Designing a minibinder against a Flavobacteriaceae MPN domain-containing protein

Target sequence: METNATTHDLMRPYEVTLHYKRPLFNTMKKISSSRDSSHLLKEFINPNILDVKEFFWTIFLSRANCVLGIATIGCGDVTGVMVNIREIFQLTLLFHATHIIVAHNHPSGKLTPSEKDQKITRKLQRGVALFDVKLLDHLILTSESYYSFSDNGIL

Starting binder, 67 residues: SIRLRLVLDGEVVLDNPNFVPDDSAAAARRLAAFFARRLESPALEPGDAVILELDDGEEITLTKRPN

Predicted structure:
């Protein structure tokens, strides 16, 4: 937050500050299962969008699997997801996350992951592993149910 | 500063021109060692790479080798 009006004579573009406020400890949620992840996401997400179009979310977790934050990354095609991956990496570092869970919805109601869904999942897993971050799960959400990559043995 | 580029499947998926402000040789060596160890992870695929670029234009490229 800037409190003192801008000036043009300083090298402020080279000064980087990080701002993050952790949820209050007594309100922090803990993730111990895919069901917990699905429930948390469905509390966060406006349910009226789940049948409309695809969105992509990331849950950022501490080492103890406490929720540090949730971000909407947007809608990604497997071939065009470089922007989504960049944002996920940047937010992972900003939150000091050691674990992440990702999710997207299928407006059609189909719970089966596509080949593209599986490919982006492996790319994310590889990328975050370079920063000692674990991708714990990928959820596919529909208005009535969810599918977990981890529960189905593909993560 | 040290610029970081991450390459997965032949694509640059992360490009941060100001990843670390300290561009000393010691900082570059620490980052290179950090990423070299992580590239050995079985989660990574051959050809996955990390590129560190220093202010003087020197590049350090770390690539997951074929097994």

The site was a mostly helical patch of the target, where nonpolar Ile85, Phe89, Leu130 and Phe131 lay among charged Arg86, Lys123, Arg126 and Asp132. The binder faced it with its first two strands, its helix and nearby loops. All structures and effects on binding described here were computed, not measured. Each mutant was made from the best design so far and compared with it.

Given R38K, the binder was predicted to bind worse. Arg38, on its helix, had lain against target Leu130 and formed a salt bridge with Asp132. Lysine kept the charge but offered less reach and fewer hydrogen-bond donors, which may have mattered here. The mutant had no reliable pose and was dropped.

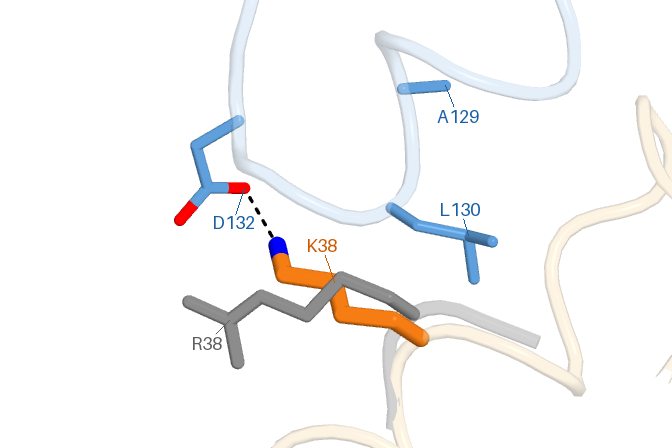
R38K near target Ala129, Leu130 and Asp132, with the old side chain gray, the new one orange and target residues blue. In every panel, a dashed line is a polar contact in that particular model; some don't hold up in repeat predictions, and the text doesn't count them.

The predicted effect of L4E/L8R on binding was unfavorable. In the binder's first strand, Leu4 had rested on target Phe131 and Leu8 on Lys123. The changes put a carboxylate by an aromatic ring and a positive charge by a lysine. Either could explain why no dependable complex emerged.

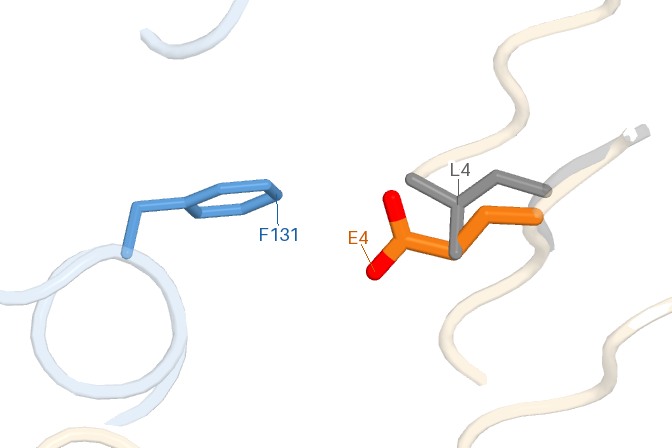
L4E beside target Phe131, with the mutant laid onto the earlier pose.

As for D9Y/F34M, modelled binding suffered. Binder Asp9, in a loop, had formed a salt bridge with target Arg126, while Phe34 in the helix only grazed Leu130. Losing the charge pair seemed the likelier cause, but the changes were not separated and the mutant's placement was uncertain.

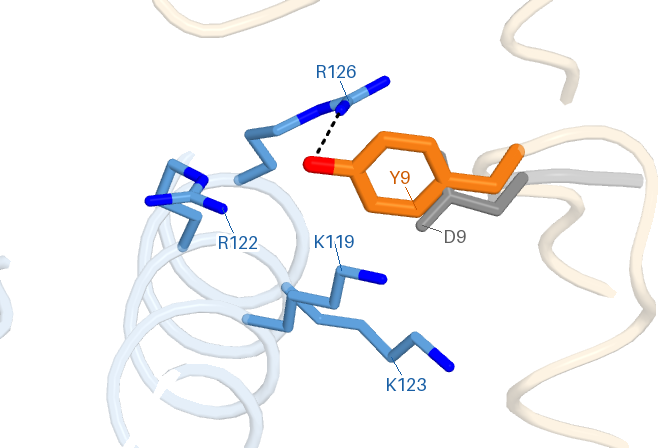
D9Y among target Lys119, Arg122, Lys123 and Arg126.

Under L6V/A43E, predicted binding was better. Binder Leu6, in the first strand, had reached target Phe89, Leu130 and Phe131, whereas the shorter valine rested mainly on Leu130. Loop residue Ala43 had only brushed Arg126 and Ala129, and the longer glutamate lay against Gln125 and Ala129. That added surface may have helped, though neither change was isolated. Both were carried forward.

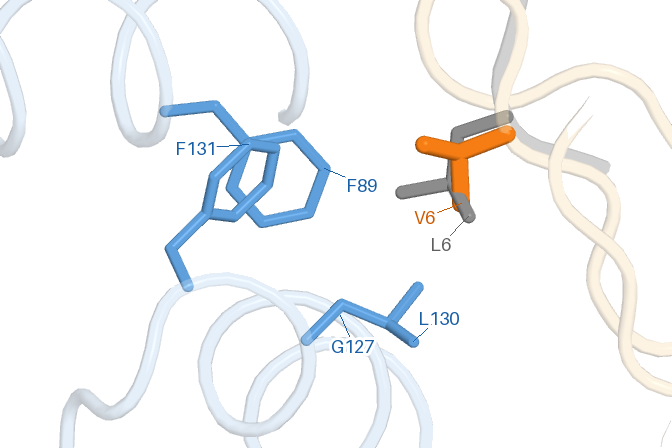
L6V facing target Phe89, Gly127, Leu130 and Phe131.

With F35Y/D48G, the binder was expected to bind far worse. Its helix residue Phe35 had sat against target Phe131, and Asp48 in the third strand had paired with Arg126. Tyrosine brought a hydroxyl to a nonpolar contact, while glycine removed the charge and may have loosened the strand. No trustworthy pose was found.

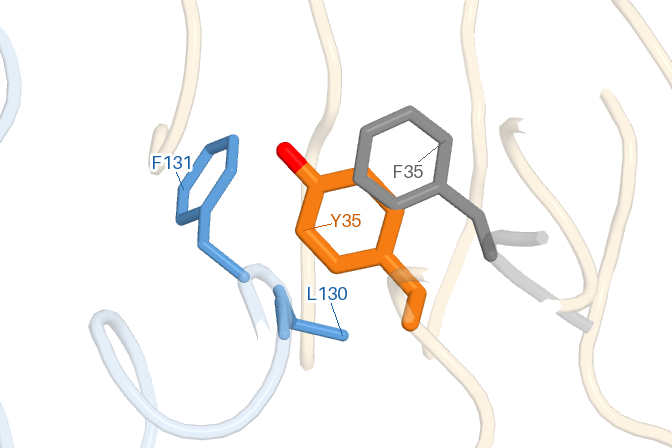
F35Y near target Leu130 and Phe131, with the mutant laid onto the earlier pose.

L4F/L14D/F35W had a strongly unfavorable effect on computed binding. All three binder positions had touched target Phe131, and Leu14, in the second strand, had also met Arg86 and Phe89. The larger rings may have crowded this cluster, and aspartate would have been costly to bury between phenylalanines, even with an arginine nearby. The mutant could not be placed with confidence.

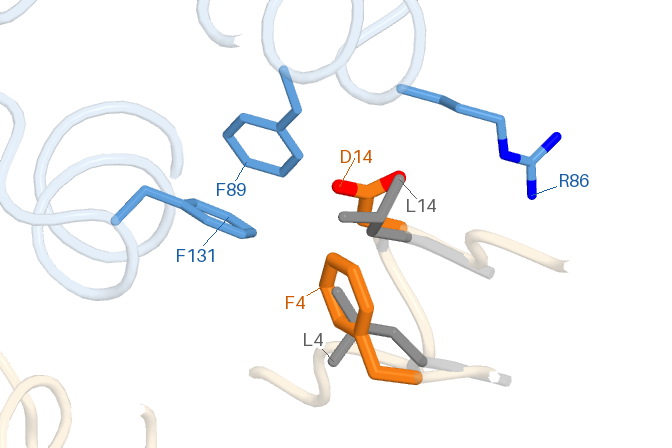
L14D and L4F near target Arg86, Phe89 and Phe131, with the mutant laid onto the earlier pose.

In the case of L8Y/F35N/E45D, predicted binding suffered badly. Binder Leu8 had lain along target Lys123 and Arg126, Phe35 against Phe131, and loop residue Glu45 had formed a salt bridge with Arg126. The changes added bulk at the first contact, removed the ring from the second and shortened the acid at the third. Without a reliable pose, their shares of the loss remained unknown.

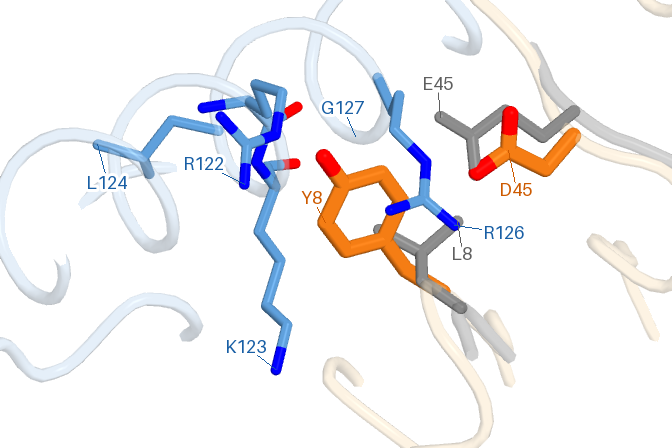
L8Y and E45D near target Arg122, Lys123 and Arg126, with the mutant laid onto the earlier pose.

Under E11M, modelled binding was worse. Glu11, in the binder's second strand, had formed a salt bridge with target Lys123, and methionine settled against Met82 instead. Binder Glu45 gained a salt bridge with Arg122, but the new contacts apparently did not make up for the lost one.

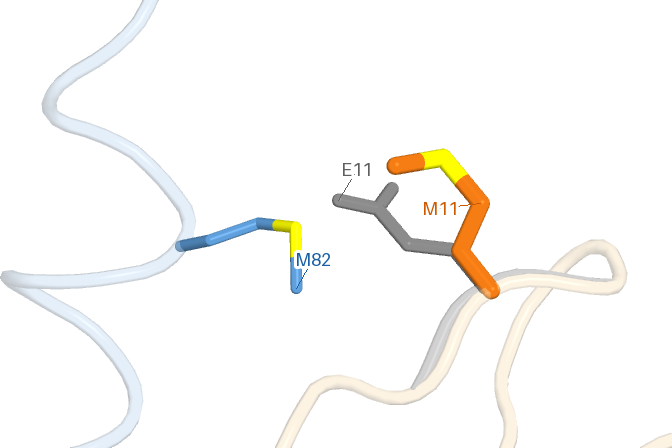
E11M beside target Met82, with the old binder laid onto the new pose.

Given R38K/L44Q, the binder was predicted to bind better. Its Lys38 kept the contact with target Leu130 and the salt bridge with Asp132. Loop residue Gln44 lay against Arg126 and Leu130 as leucine had, and its amide added a hydrogen bond to the Arg126 backbone. Binder Leu8 lost touch with Arg126, and Glu43 with Gln125 and Ala129. Since R38K alone had done worse, the new hydrogen bond was a plausible source of the gain, although that earlier test used a different background. This became the best design so far.

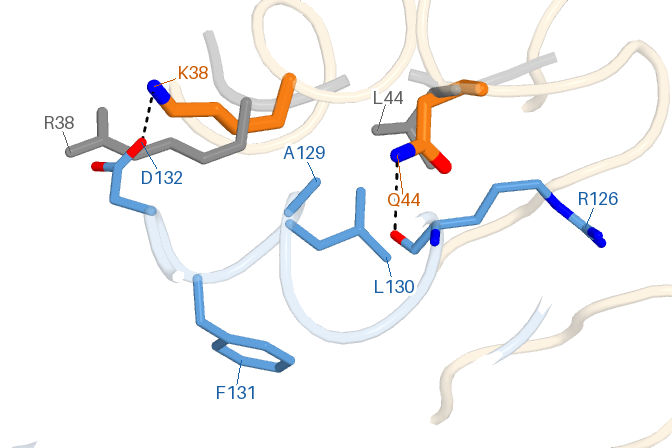
R38K and L44Q near target Arg126, Ala129, Leu130 and Asp132.

The predicted effect of D9Y/K38E was strongly unfavorable. Binder Asp9 had paired with target Arg126, and Lys38 with Asp132. The mutant removed the first pairing and set acid against acid at the second, which probably caused repulsion. It yielded no credible pose.

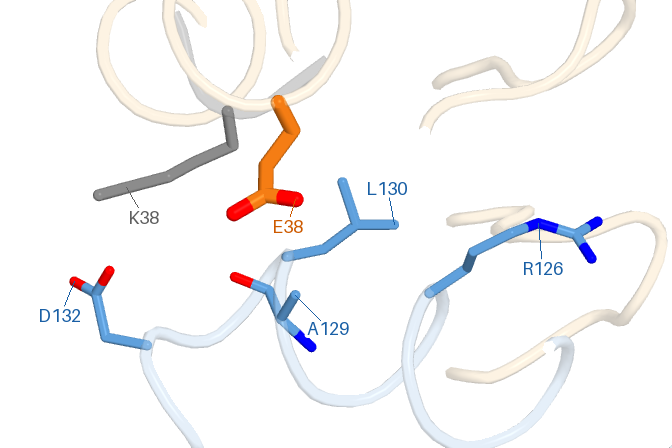
K38E near target Arg126, Leu130 and Asp132, with the mutant laid onto the earlier pose.

As for E11V/V13I, computed binding suffered greatly. Binder Val11 could not replace the salt bridge with target Lys123 and only skimmed Met82. Further along the strand, Val13 had touched Ile85 and Phe89, but the larger isoleucine met only Ile85. Binder Leu8 regained Arg126 and Glu43 regained Ala129, evidently without offsetting the losses.

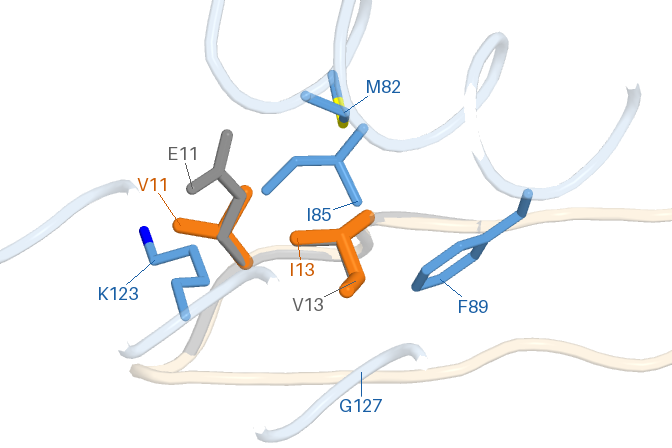
V13I and E11V near target Met82, Ile85, Phe89 and Lys123, with the old binder laid onto the new pose.

Under L8T/E11I, predicted binding was far worse. Both binder residues had engaged target Lys123, Leu8 through nonpolar contact and Glu11 through charge. Threonine offered less nonpolar surface and isoleucine no charge, and the pose became unreliable. Like methionine and valine, isoleucine at position 11 came with a loss, suggesting that the acid mattered.

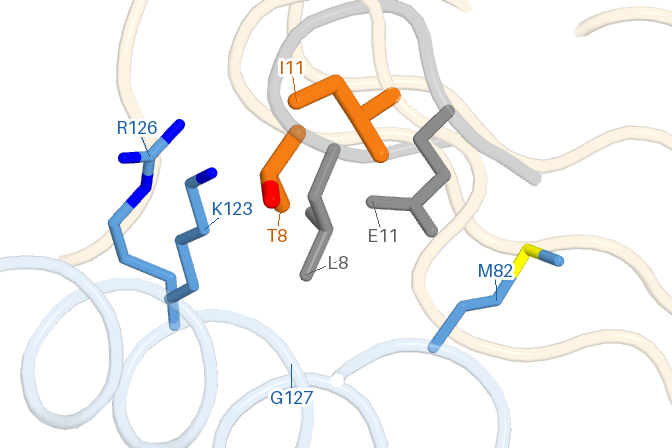
L8T and E11I near target Met82, Lys123 and Arg126.

With N16Q, the binder was expected to bind better. Asn16, in its second strand, had made no lasting contact with the target. Glutamine, one methylene longer, just reached Gln90 and Leu93, and binder Asp9 gained a salt bridge with Lys123 elsewhere. The extra reach or a small shift in pose may have accounted for the gain, and the change was kept.

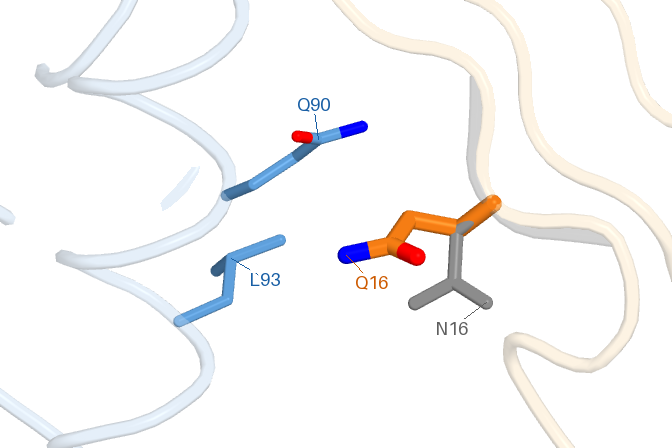
N16Q near target Gln90 and Leu93, with the old binder laid onto the new pose.

E53T had an unfavorable effect on modelled binding. Neither side chain at this position in the binder's third strand made lasting contact with the target. The salt bridge between binder Asp9 and target Lys123 disappeared, but the contacts did not show why.

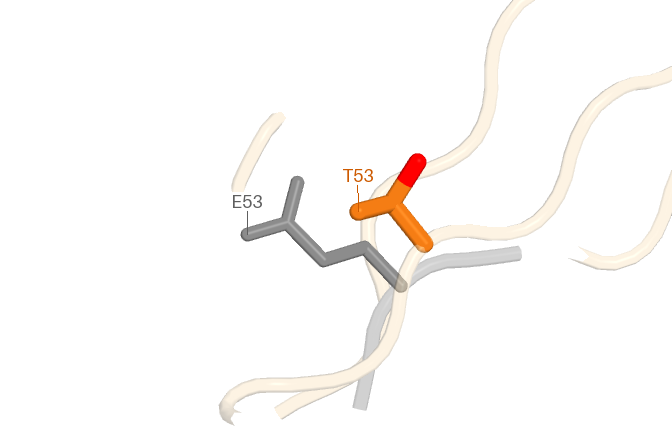
E53T, with no target residue close enough to be drawn.

In the case of L62V, predicted binding suffered. This position, in the binder's fourth strand, was also away from the interface. Binder Asp9 lost its pairing with target Lys123 and Phe35 its contact with Leu130, while Leu8 gained one with Arg126. The smaller side chain may have altered the binder's own packing and so shifted its binding face.

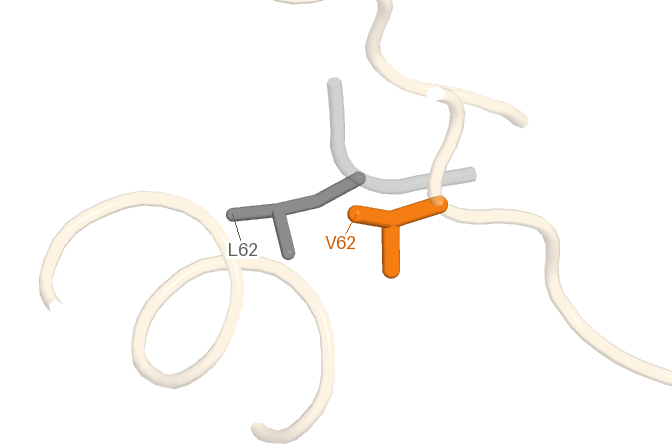
L62V, with no target residue near enough to be shown.

Under D15Q/F19Y, computed binding was worse. In the binder's second strand, Asp15 had brushed target Gln90, and glutamine brushed Arg86 instead. In the following loop, tyrosine rested on Phe131 as Phe19 had. These similar contacts did not explain the loss, though removing an acid near Arg86 or adding a hydroxyl by Phe131 could have contributed.

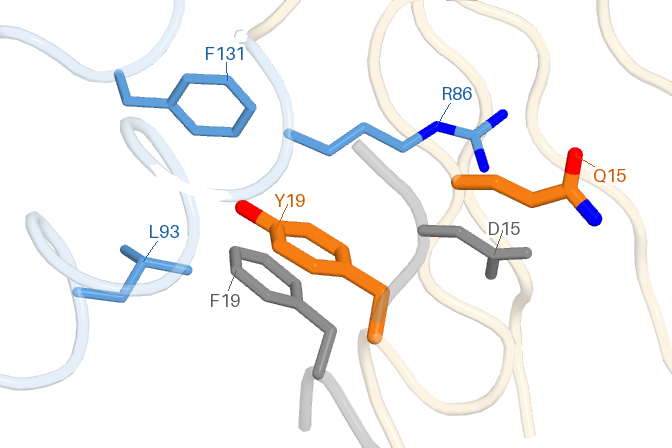
F19Y and D15Q near target Arg86, Leu93 and Phe131.

Given Q16R/K38R/Q44N, the binder was predicted to bind worse. Its Arg16 grazed target Leu93 but no longer Gln90, and Arg38 made the same contacts as lysine. Asn44 kept the hydrogen bond to the Arg126 backbone but, being shorter, no longer lay against Arg126 and Leu130. Binder Phe19 also left Phe131, while Glu43 gained Gln125. The reduced packing may have caused the decline, but no single change could be held responsible.

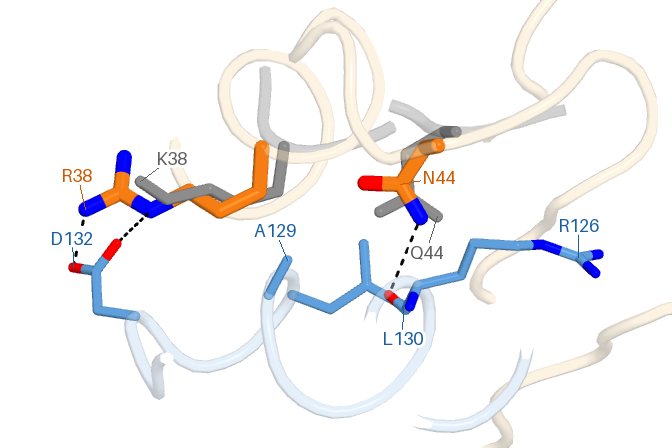
Q44N and K38R near target Arg126, Ala129, Leu130 and Asp132.

The predicted effect of V6L/V12E/D23S was favorable. Binder Val6 had been touching target Leu130 and Phe131, and the restored leucine reached Phe89 and Leu130. In the second strand, Val12 had held Arg86 through a backbone hydrogen bond, whereas glutamate formed a salt bridge with it. Loop position 23 made no lasting target contact before or after. The new charge pair and the longer nonpolar side chain were both plausible contributors, and all three changes were kept.

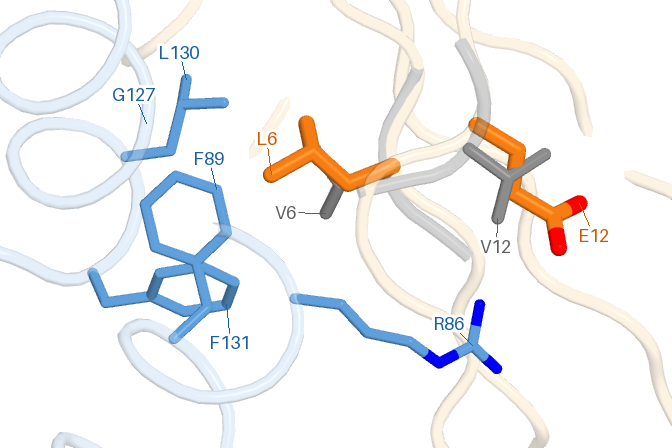
V6L and V12E near target Arg86, Phe89, Leu130 and Phe131.

That mutant was the best design overall. It differed from the start by V12E/N16Q/D23S/R38K/A43E/L44Q, had a confidently modelled interface and was predicted to bind far better.

Final binder: SIRLRLVLDGEEVLDQPNFVPDSSAAAARRLAAFFARKLESPEQEPGDAVILELDDGEEITLTKRPN

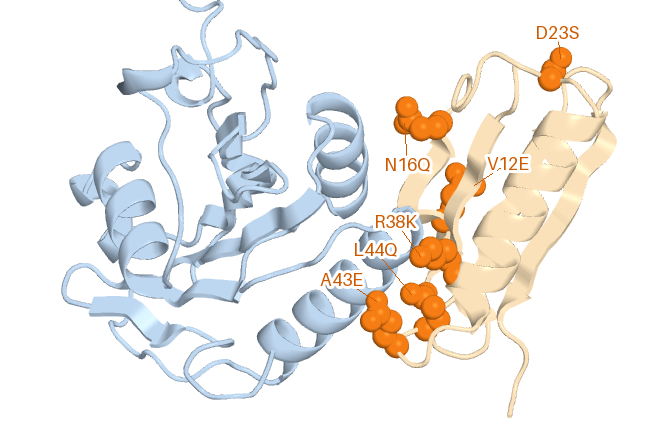
The final complex, with the target pale blue, the binder pale orange and side chains that differ from the start as orange spheres.

The predictions favored a nonpolar center on the binder, with Leu4, Leu6, Leu8, Val13, Leu14, Phe19, Phe35 and Leu39 covering target Ile85, Phe89, Leu130 and Phe131. Valine also served at position 6. Mutants with larger or more polar residues in this center all fared worse, although each carried several changes.

Around the center, the predictions favored complementary charges: binder Asp9, Glu45 and Asp48 for target Arg126, Glu11 for Lys123, Glu12 for Arg86, and a positive residue at position 38 for Asp132. Lysine and arginine could both make that last pairing. At the edges, binder Gln16 reached target Leu93, Glu43 rested on Ala129, and Gln44 combined packing with a hydrogen bond to the Arg126 backbone.

The predictions argued against removing the acids that faced Lys123 and Arg126, placing an acid opposite Asp132, or burying charge near Phe131. They also favored leaving binder Glu53 and Leu62 in place, even though neither made steady contact with the target.